# A nanobody against ribonuclease VapC

Target, ribonuclease VapC from Opitutae (possibly a single domain): MKYLLDTHAAVWALEESPHLSPRVRDLILDRSPADFVIADVTILEVACLIRSSRLPRKEDPVARLEKLCALFLPVRITTQIAWRAASLDWAHRDPADRLICATALEHDLILVTRARKITEWGAVPVFIVFYVKKFSLCFASH

Starting nanobody, numbered sequentially along its chain: QVQLVESGGGLVQAGGSLRLSCAASGSISTALQAGWYRQAPGKQRELVAAINDDGGTYYADSVKGRFTLSRDNAKNTVYLQMNSLKPEDTAVYYCNVITGKAYWGQGTQVTVSS

A model of the two together, with the target as the first chain:
């Protein structure tokens, strides 16, 4: 295990999103679950995105969550991870972000993210993934 | 195995410019990301700028518009052009390269006097 995907990065890899280059997306999918994993809380976050219609409901929601877990092995929330998440010297209160960062710290993982709250906090090493603004304009018309 | 060596740090007056260089011992043409972190005394290390293999770039809000990240794959070097420097830019700057593993340089001191 080398990398922990945050929730959006995991979704972008599965959905062939323009937020990831084809090379980065293929690397993530080809090297999973050995190198790229998710935290347990990411399963709940994706379920919430499906429920709130922020992700298309083209499939059965549970089957879609099962696909996520088959490609990205969930790292369990342990007592050590829970205590670290509660104890982070970080004003940001979102429990999911705290659990994701605590999981990365406990397992010495590089967090795959573009979340500014996480990158500006700086306590977790990150692999930043980007939304390409010009790419969005090219594909938005169709 | 990649080794990274930073250079170009030093003392500069506010409003001045510096160009940091990060020379890699191996090819960086296949690196997923290259970038710069900084750490000021008593502060957490922060990501300053990053460039991906597709040319996508990230800049921290505190440096956006003033700093420019570039890479020269032929020279295996990553550059940070720092313009309009401020005293709050004073830090040790660390080069970072990701190739499936994260590689770090030793750091170079940048000091901006008021």
């Amino acid at each position: 295990m080398k990398y922990l995907l945050d929730t959006h990065a995991a979704v972008w890899a599965l959905e062939e999103s323009p937020h990831l280059s084809p090379r980065v997306r293929d690397l993530i999918l080809d090297r999973s679950p050995a190198d790229f994993v998710i935290a347990d809380v990411t399963i709940l976050e994706v379920a919430c995105l499906i429920r709130s219609s922020r992700l298309p409901r083209k499939e059965d929601p549970v089957a879609r969550l099962e696909k996520l877990c088959a490609l990205f092995l969930p790292v369990r929330i342990t007592t050590q991870i829970a205590w670290r998440a509660a104890s982070l010297d970080w004003a940001h209160r979102d429990p999911a972000d705290r659990l994701i960062c605590a999981t990365a710290l406990e397992h010495d993982l590089i967090l795959v993210t573009r979340a500014r709250k996480i990158t500006e906090w700086g306590a977790v090493p990150v692999f930043i993934v980007f939304y390409v603004k010009k790419f969005s304009l090219c594909f938005a018309s169709h | 195995q990649v080794q990274l060596v930073e250079s170009g740090g030093g003392l500069v007056q506010a409003g001045g410019s510096l160009r940091l260089s990060c020379a890699a011992s191996g090819s960086i043409s296949t690196a997923l990301q290259a970038g710069w972190y900084r750490q000021a005394p008593g502060k957490q290390r922060e990501l300053v700028a990053a460039i991906n293999d597709d040319g996508g770039t990230y800049y921290a809000d505190s440096v956006k518009g003033r700093f420019t990240l570039s890479r020269d794959n032929a020279k295996n070097t990553v550059y940070l052009q720092m313009n309009s420097l401020k005293p709050e830019d004073t830090a040790v700057y660390y080069c970072n390269v990701i190739t499936g593993k994260a590689y770090w340089g030793q750091g170079t001191q940048v000091t901006v006097s008021s």

All structures and binding effects described here were predicted by computation, not measured.

## CDR1 and CDR2 along target residues 126–130

Predicted affinity for the target after Q33E+N52W: reduced. The binder's Q33 and N52 had both hydrogen-bonded to the backbone of target I128, with Q33 resting on F127 and I128, and N52 on F130. The mutant could not be placed reliably, so the new charge and the added bulk both remained suspects.

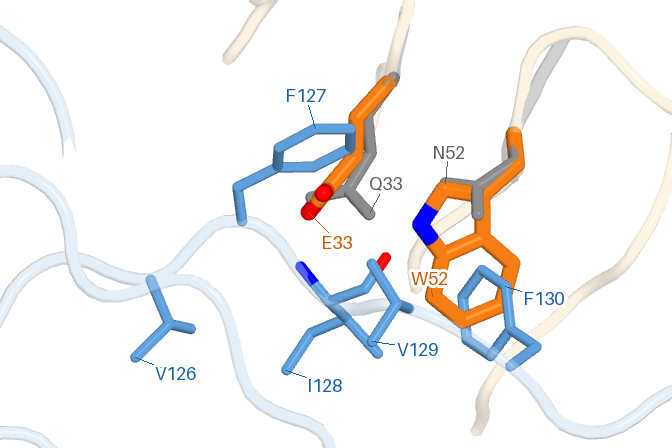
Q33E+N52W laid onto the earlier pose near target F127, I128 and F130, with old side chains gray, new ones orange and target residues blue. These views use one predicted model apiece and draw its polar contacts as dashes; the discussion ignores those that don't recur across predictions.

Engineered into the starting design, G56N+Y58N was predicted to tighten binding. Binder N56 lay against target F130, which the glycine had only grazed. N58 kept the tyrosine's contact with target I128 but lost its F130 contact and its T119 hydrogen bond. Elsewhere, binder Q33 and L47 gained hydrogen bonds to the target backbone, suggesting that the nanobody had settled differently. The pair became the running best, with neither mutation separately credited.

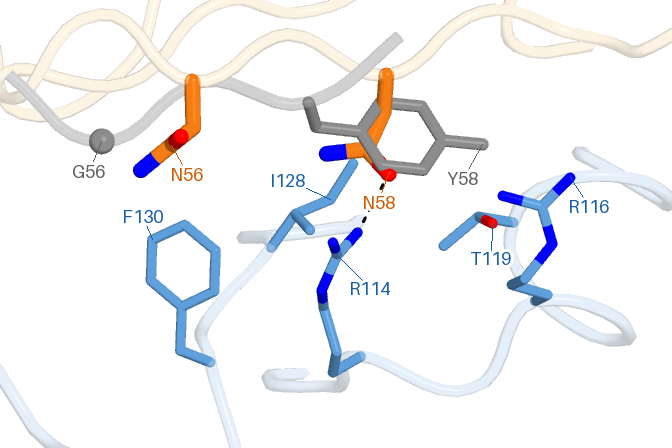
G56N+Y58N beside target T119, I128 and F130.

## CDR3 and its neighbors, facing target Y3, R31 and F127

With I98F, binding dropped sharply, per model. The binder's isoleucine had sat against target F127, whereas the phenylalanine mutant had no dependable pose. The site may have been too confined for an aromatic ring.

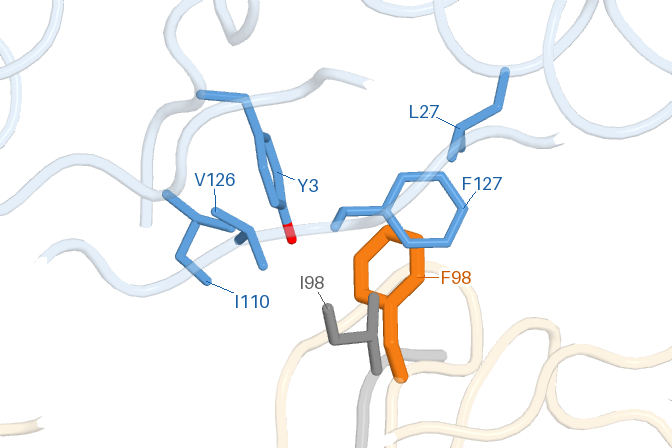
I98F near target Y3, I110 and F127.

Predicted affinity after K101E: improved. The binder's lysine had only brushed target Y3, but glutamate formed salt bridges with target K2 and R31. Reversing the charge apparently matched this position to a basic patch, and E101 joined the running best.

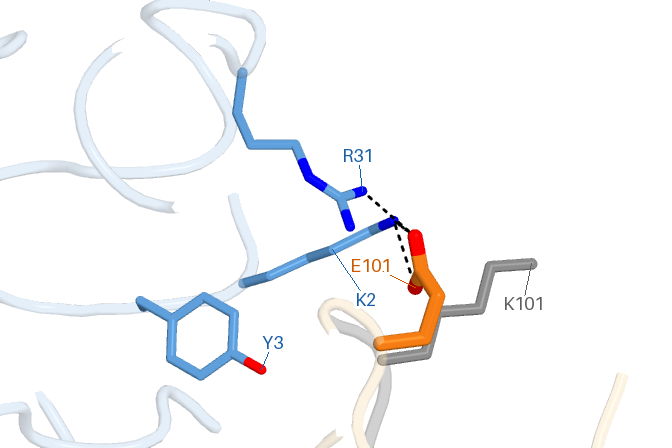
K101E beside target K2, Y3 and R31.

Introduced into the running best, T30S+I98V greatly loosened modelled binding. Binder S30 preserved the backbone hydrogen bond to target R23, while V98 kept the contact with F127 and added one with Y3. Each mutation removed just one carbon, and the contacts did not explain so large a loss.

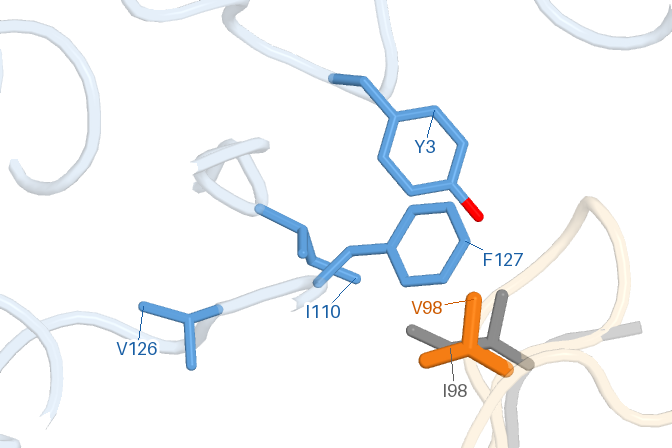
I98V near target Y3, I110 and F127.

When E101R was tried, binding fell, per model. The salt bridges to target K2 and R31 disappeared, and the arginine made only glancing contact with Y3, like the original lysine. Both long, positive side chains had now fared worse than glutamate, which pointed to charge as the deciding property.

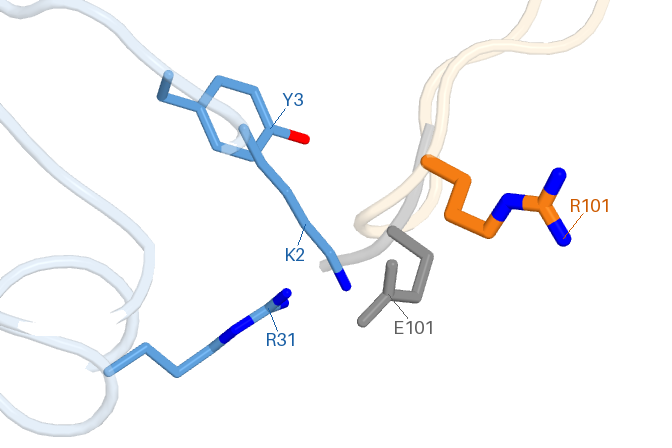
E101R beside target K2, Y3 and R31.

Predicted affinity after L32A+I98W: greatly reduced. Binder L32 had leaned on target R23 and F127, and I98 on F127. No trustworthy pose emerged for the mutant. Alanine offered less hydrophobic surface and tryptophan may have crowded position 98, as phenylalanine seemed to, but the two effects could not be separated.

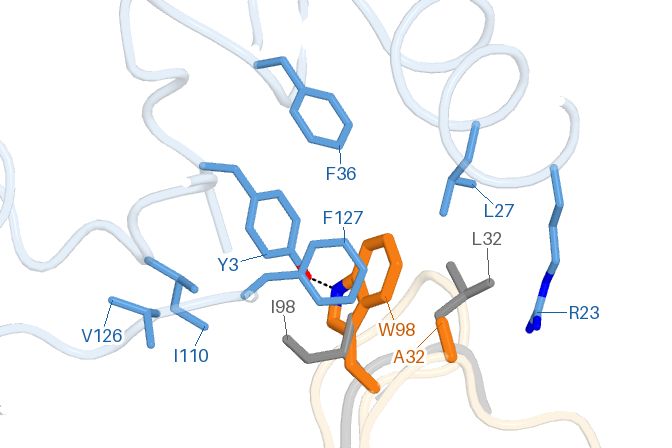
L32A+I98W near target Y3, R23, L27 and F127.

Built into the running best, the G100S mutation was predicted to weaken binding. The binder's glycine had hydrogen-bonded through its backbone to target Y3. Serine lost that bond and merely skimmed Y3, L27 and R31. Even a small side chain may have kept the loop from approaching as closely.

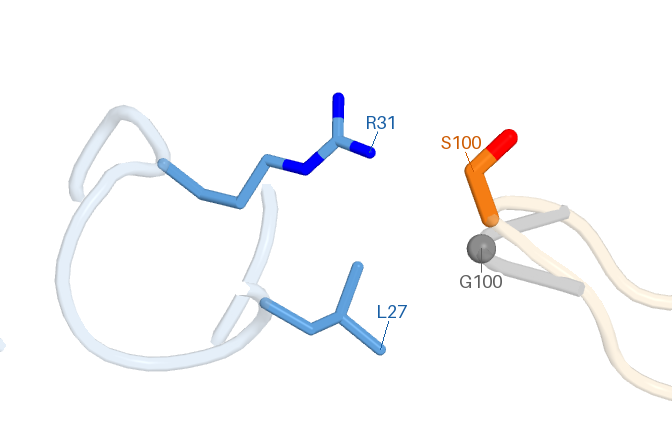
G100S beside target L27 and R31.

With A50V+I98V, binding declined, per model. Binder V50 made fuller contact with target I128 than alanine had, and V98 still met F127, so the contacts gave no clear cause. Both mutants containing I98V had now lost ground, which cast suspicion on the shorter side chain without isolating it.

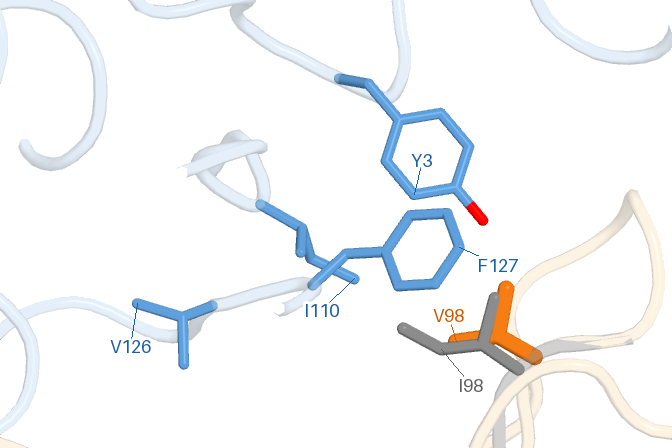
I98V, from the A50V+I98V mutant, near target Y3 and F127.

## CDR1 and CDR2, from target R23 to K133

Predicted affinity after T30V+Q33H: greatly reduced. Binder T30 had made a backbone hydrogen bond to target R23, and Q33 had hydrogen-bonded to the backbone of V126 and I128. The mutant's position on the target was uncertain. A flexible amide can both donate and accept hydrogen bonds along a strand, a geometry that histidine may not have reproduced, although T30V could also have been responsible.

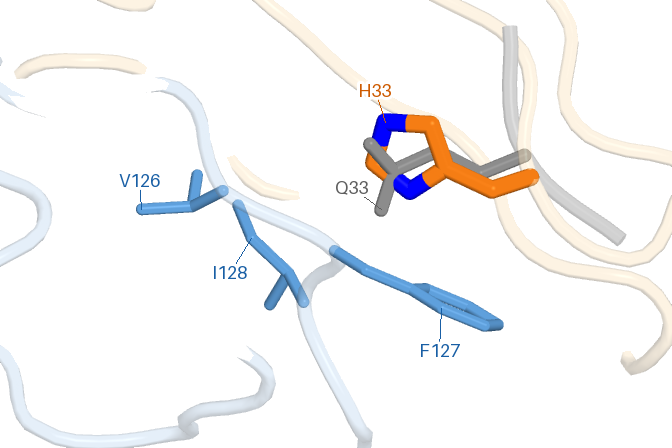
Q33H beside target V126, F127 and I128.

Engineered into the running best, the N52D mutation tightened predicted binding. Aspartate rested on target F130 just as asparagine had. Binder N58 also came to touch F130, while E101 lost its salt bridge to target R31. These shifts did not clearly explain the gain, and D52 formed no salt bridge itself. It was carried forward.

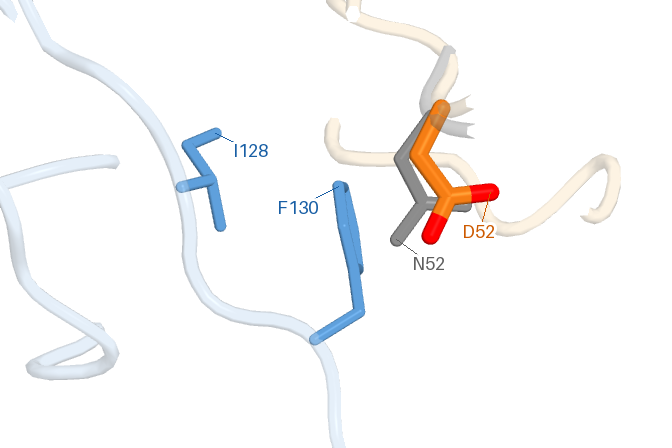
N52D beside target I128 and F130.

When L32I+N56D was tried, binding fell steeply, per model. Binder L32 had contacted target R23 and F127, and N56 had contacted F130, but the mutant yielded no credible pose. Isoleucine's branch near the backbone may have fitted poorly, or another acid may have been unfavorable in a loop already carrying D52, D53 and D54.

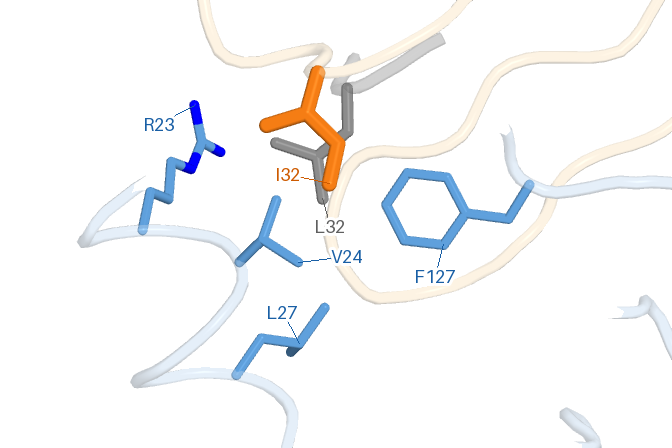
L32I near target R23, V24, L27 and F127.

Predicted affinity after N56Q+G100D: reduced. The longer binder Q56 kept the contact with target F130, reached K133 and hydrogen-bonded to the backbone of Y131. In CDR3, D100 traded the backbone hydrogen bond to target Y3 for one to R31. Given the G100S result, replacing glycine was the likelier cost, though this pair could not establish it.

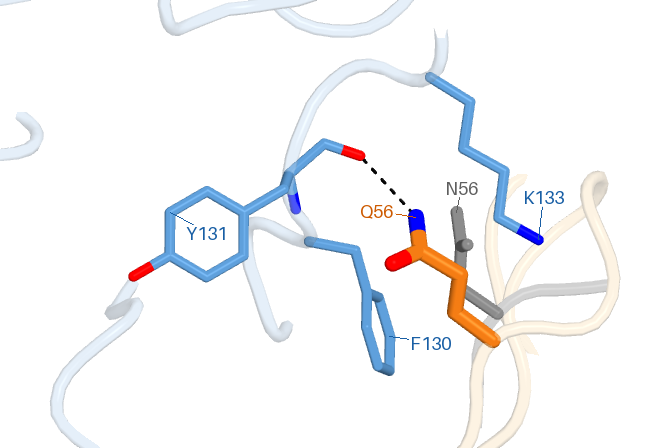
N56Q beside target F130, Y131 and K133.

Introduced into the running best, D52E+N56G was predicted to loosen binding severely. Binder D52 and N56 had both lain against target F130, and the mutant could not be positioned with confidence. Lengthening one side chain while removing the other may have spoiled the fit around that ring.

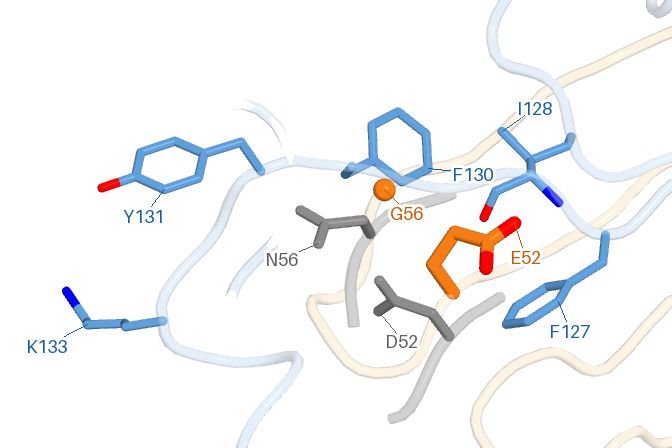
D52E+N56G near target I128, F130 and K133.

## CDR1 and CDR3 around target L27

With L32F+N56Q, binding rose, per model. Binder F32 retained leucine's contacts with target R23 and F127 and extended to V24 and L27, plausibly covering more of the hydrophobic surface between helix and strand. Q56 again reached target K133 and the Y131 backbone. Binder G100 also gained a backbone hydrogen bond to target R31, and E101 recovered its salt bridge there. Both mutations entered the running best, their separate shares unknown.

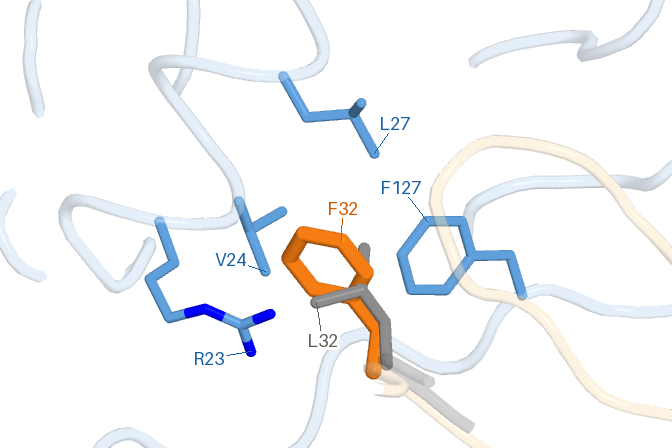
L32F near target R23, V24, L27 and F127.

Predicted affinity after G100F: greatly reduced. The binder's new ring pressed against target L27 and R31, but glycine's backbone hydrogen bonds to Y3 and R31 were gone. So were the salt bridge from binder E101 to R31 and the contact from binder D54 to target K133. The bulk probably displaced the loop, costing more than the added packing returned.

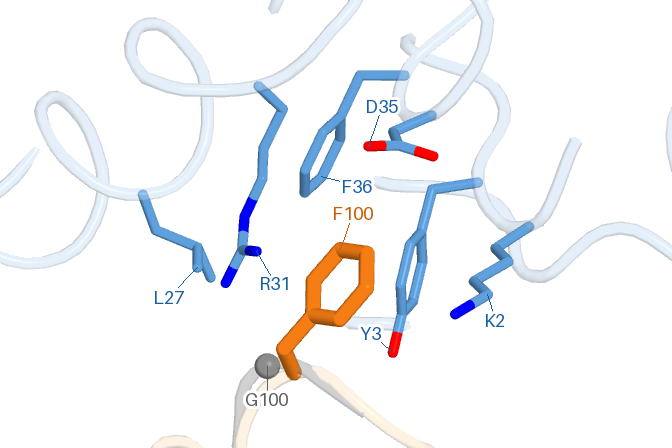
G100F near target Y3, L27 and R31.

## The interface as a whole

The best design overall carried L32F, N52D, G56Q (by way of N56), Y58N and K101E. It was predicted to bind far better than the starting nanobody, with a confidently modelled interface.

Final sequence: QVQLVESGGGLVQAGGSLRLSCAASGSISTAFQAGWYRQAPGKQRELVAAIDDDGQTNYADSVKGRFTLSRDNAKNTVYLQMNSLKPEDTAVYYCNVITGEAYWGQGTQVTVSS

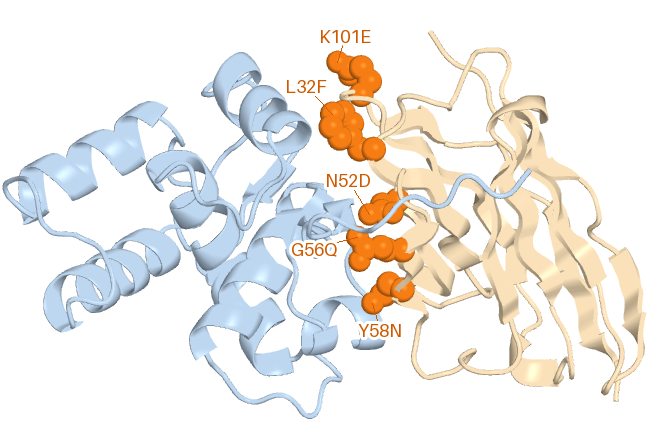
The final complex, with the target pale blue, the binder pale orange and side chains that differ from the start as orange spheres.

The predictions favored a binder that followed the target's V126–I128 strand with hydrogen bonds and covered the nearby hydrophobic side chains. Binder Q33 and framework Y37 bonded to that strand's backbone, while F32 and I98 met target F127. Position 32 accommodated an aromatic ring reaching target V24 and L27, whereas position 98 did best with isoleucine.

Around target F130, the favored binder residues were polar: aspartate at 52, glutamine at 56 and asparagine at 58, the last regaining a hydrogen bond to target T119 in the final model. In CDR3, the predictions favored glycine at 100, with its backbone close to target Y3 and R31, and an acid at 101 facing K2 and R31. Binder D53 and K64 formed salt bridges with target R23 and E120, respectively, but were never varied.

The clearest things to avoid, according to the predictions, were an aromatic ring at binder position 98, a side chain at 100 and a positive charge at 101. Replacing T30 or Q33, or shortening I98, also accompanied losses, although those changes were tested only alongside other mutations.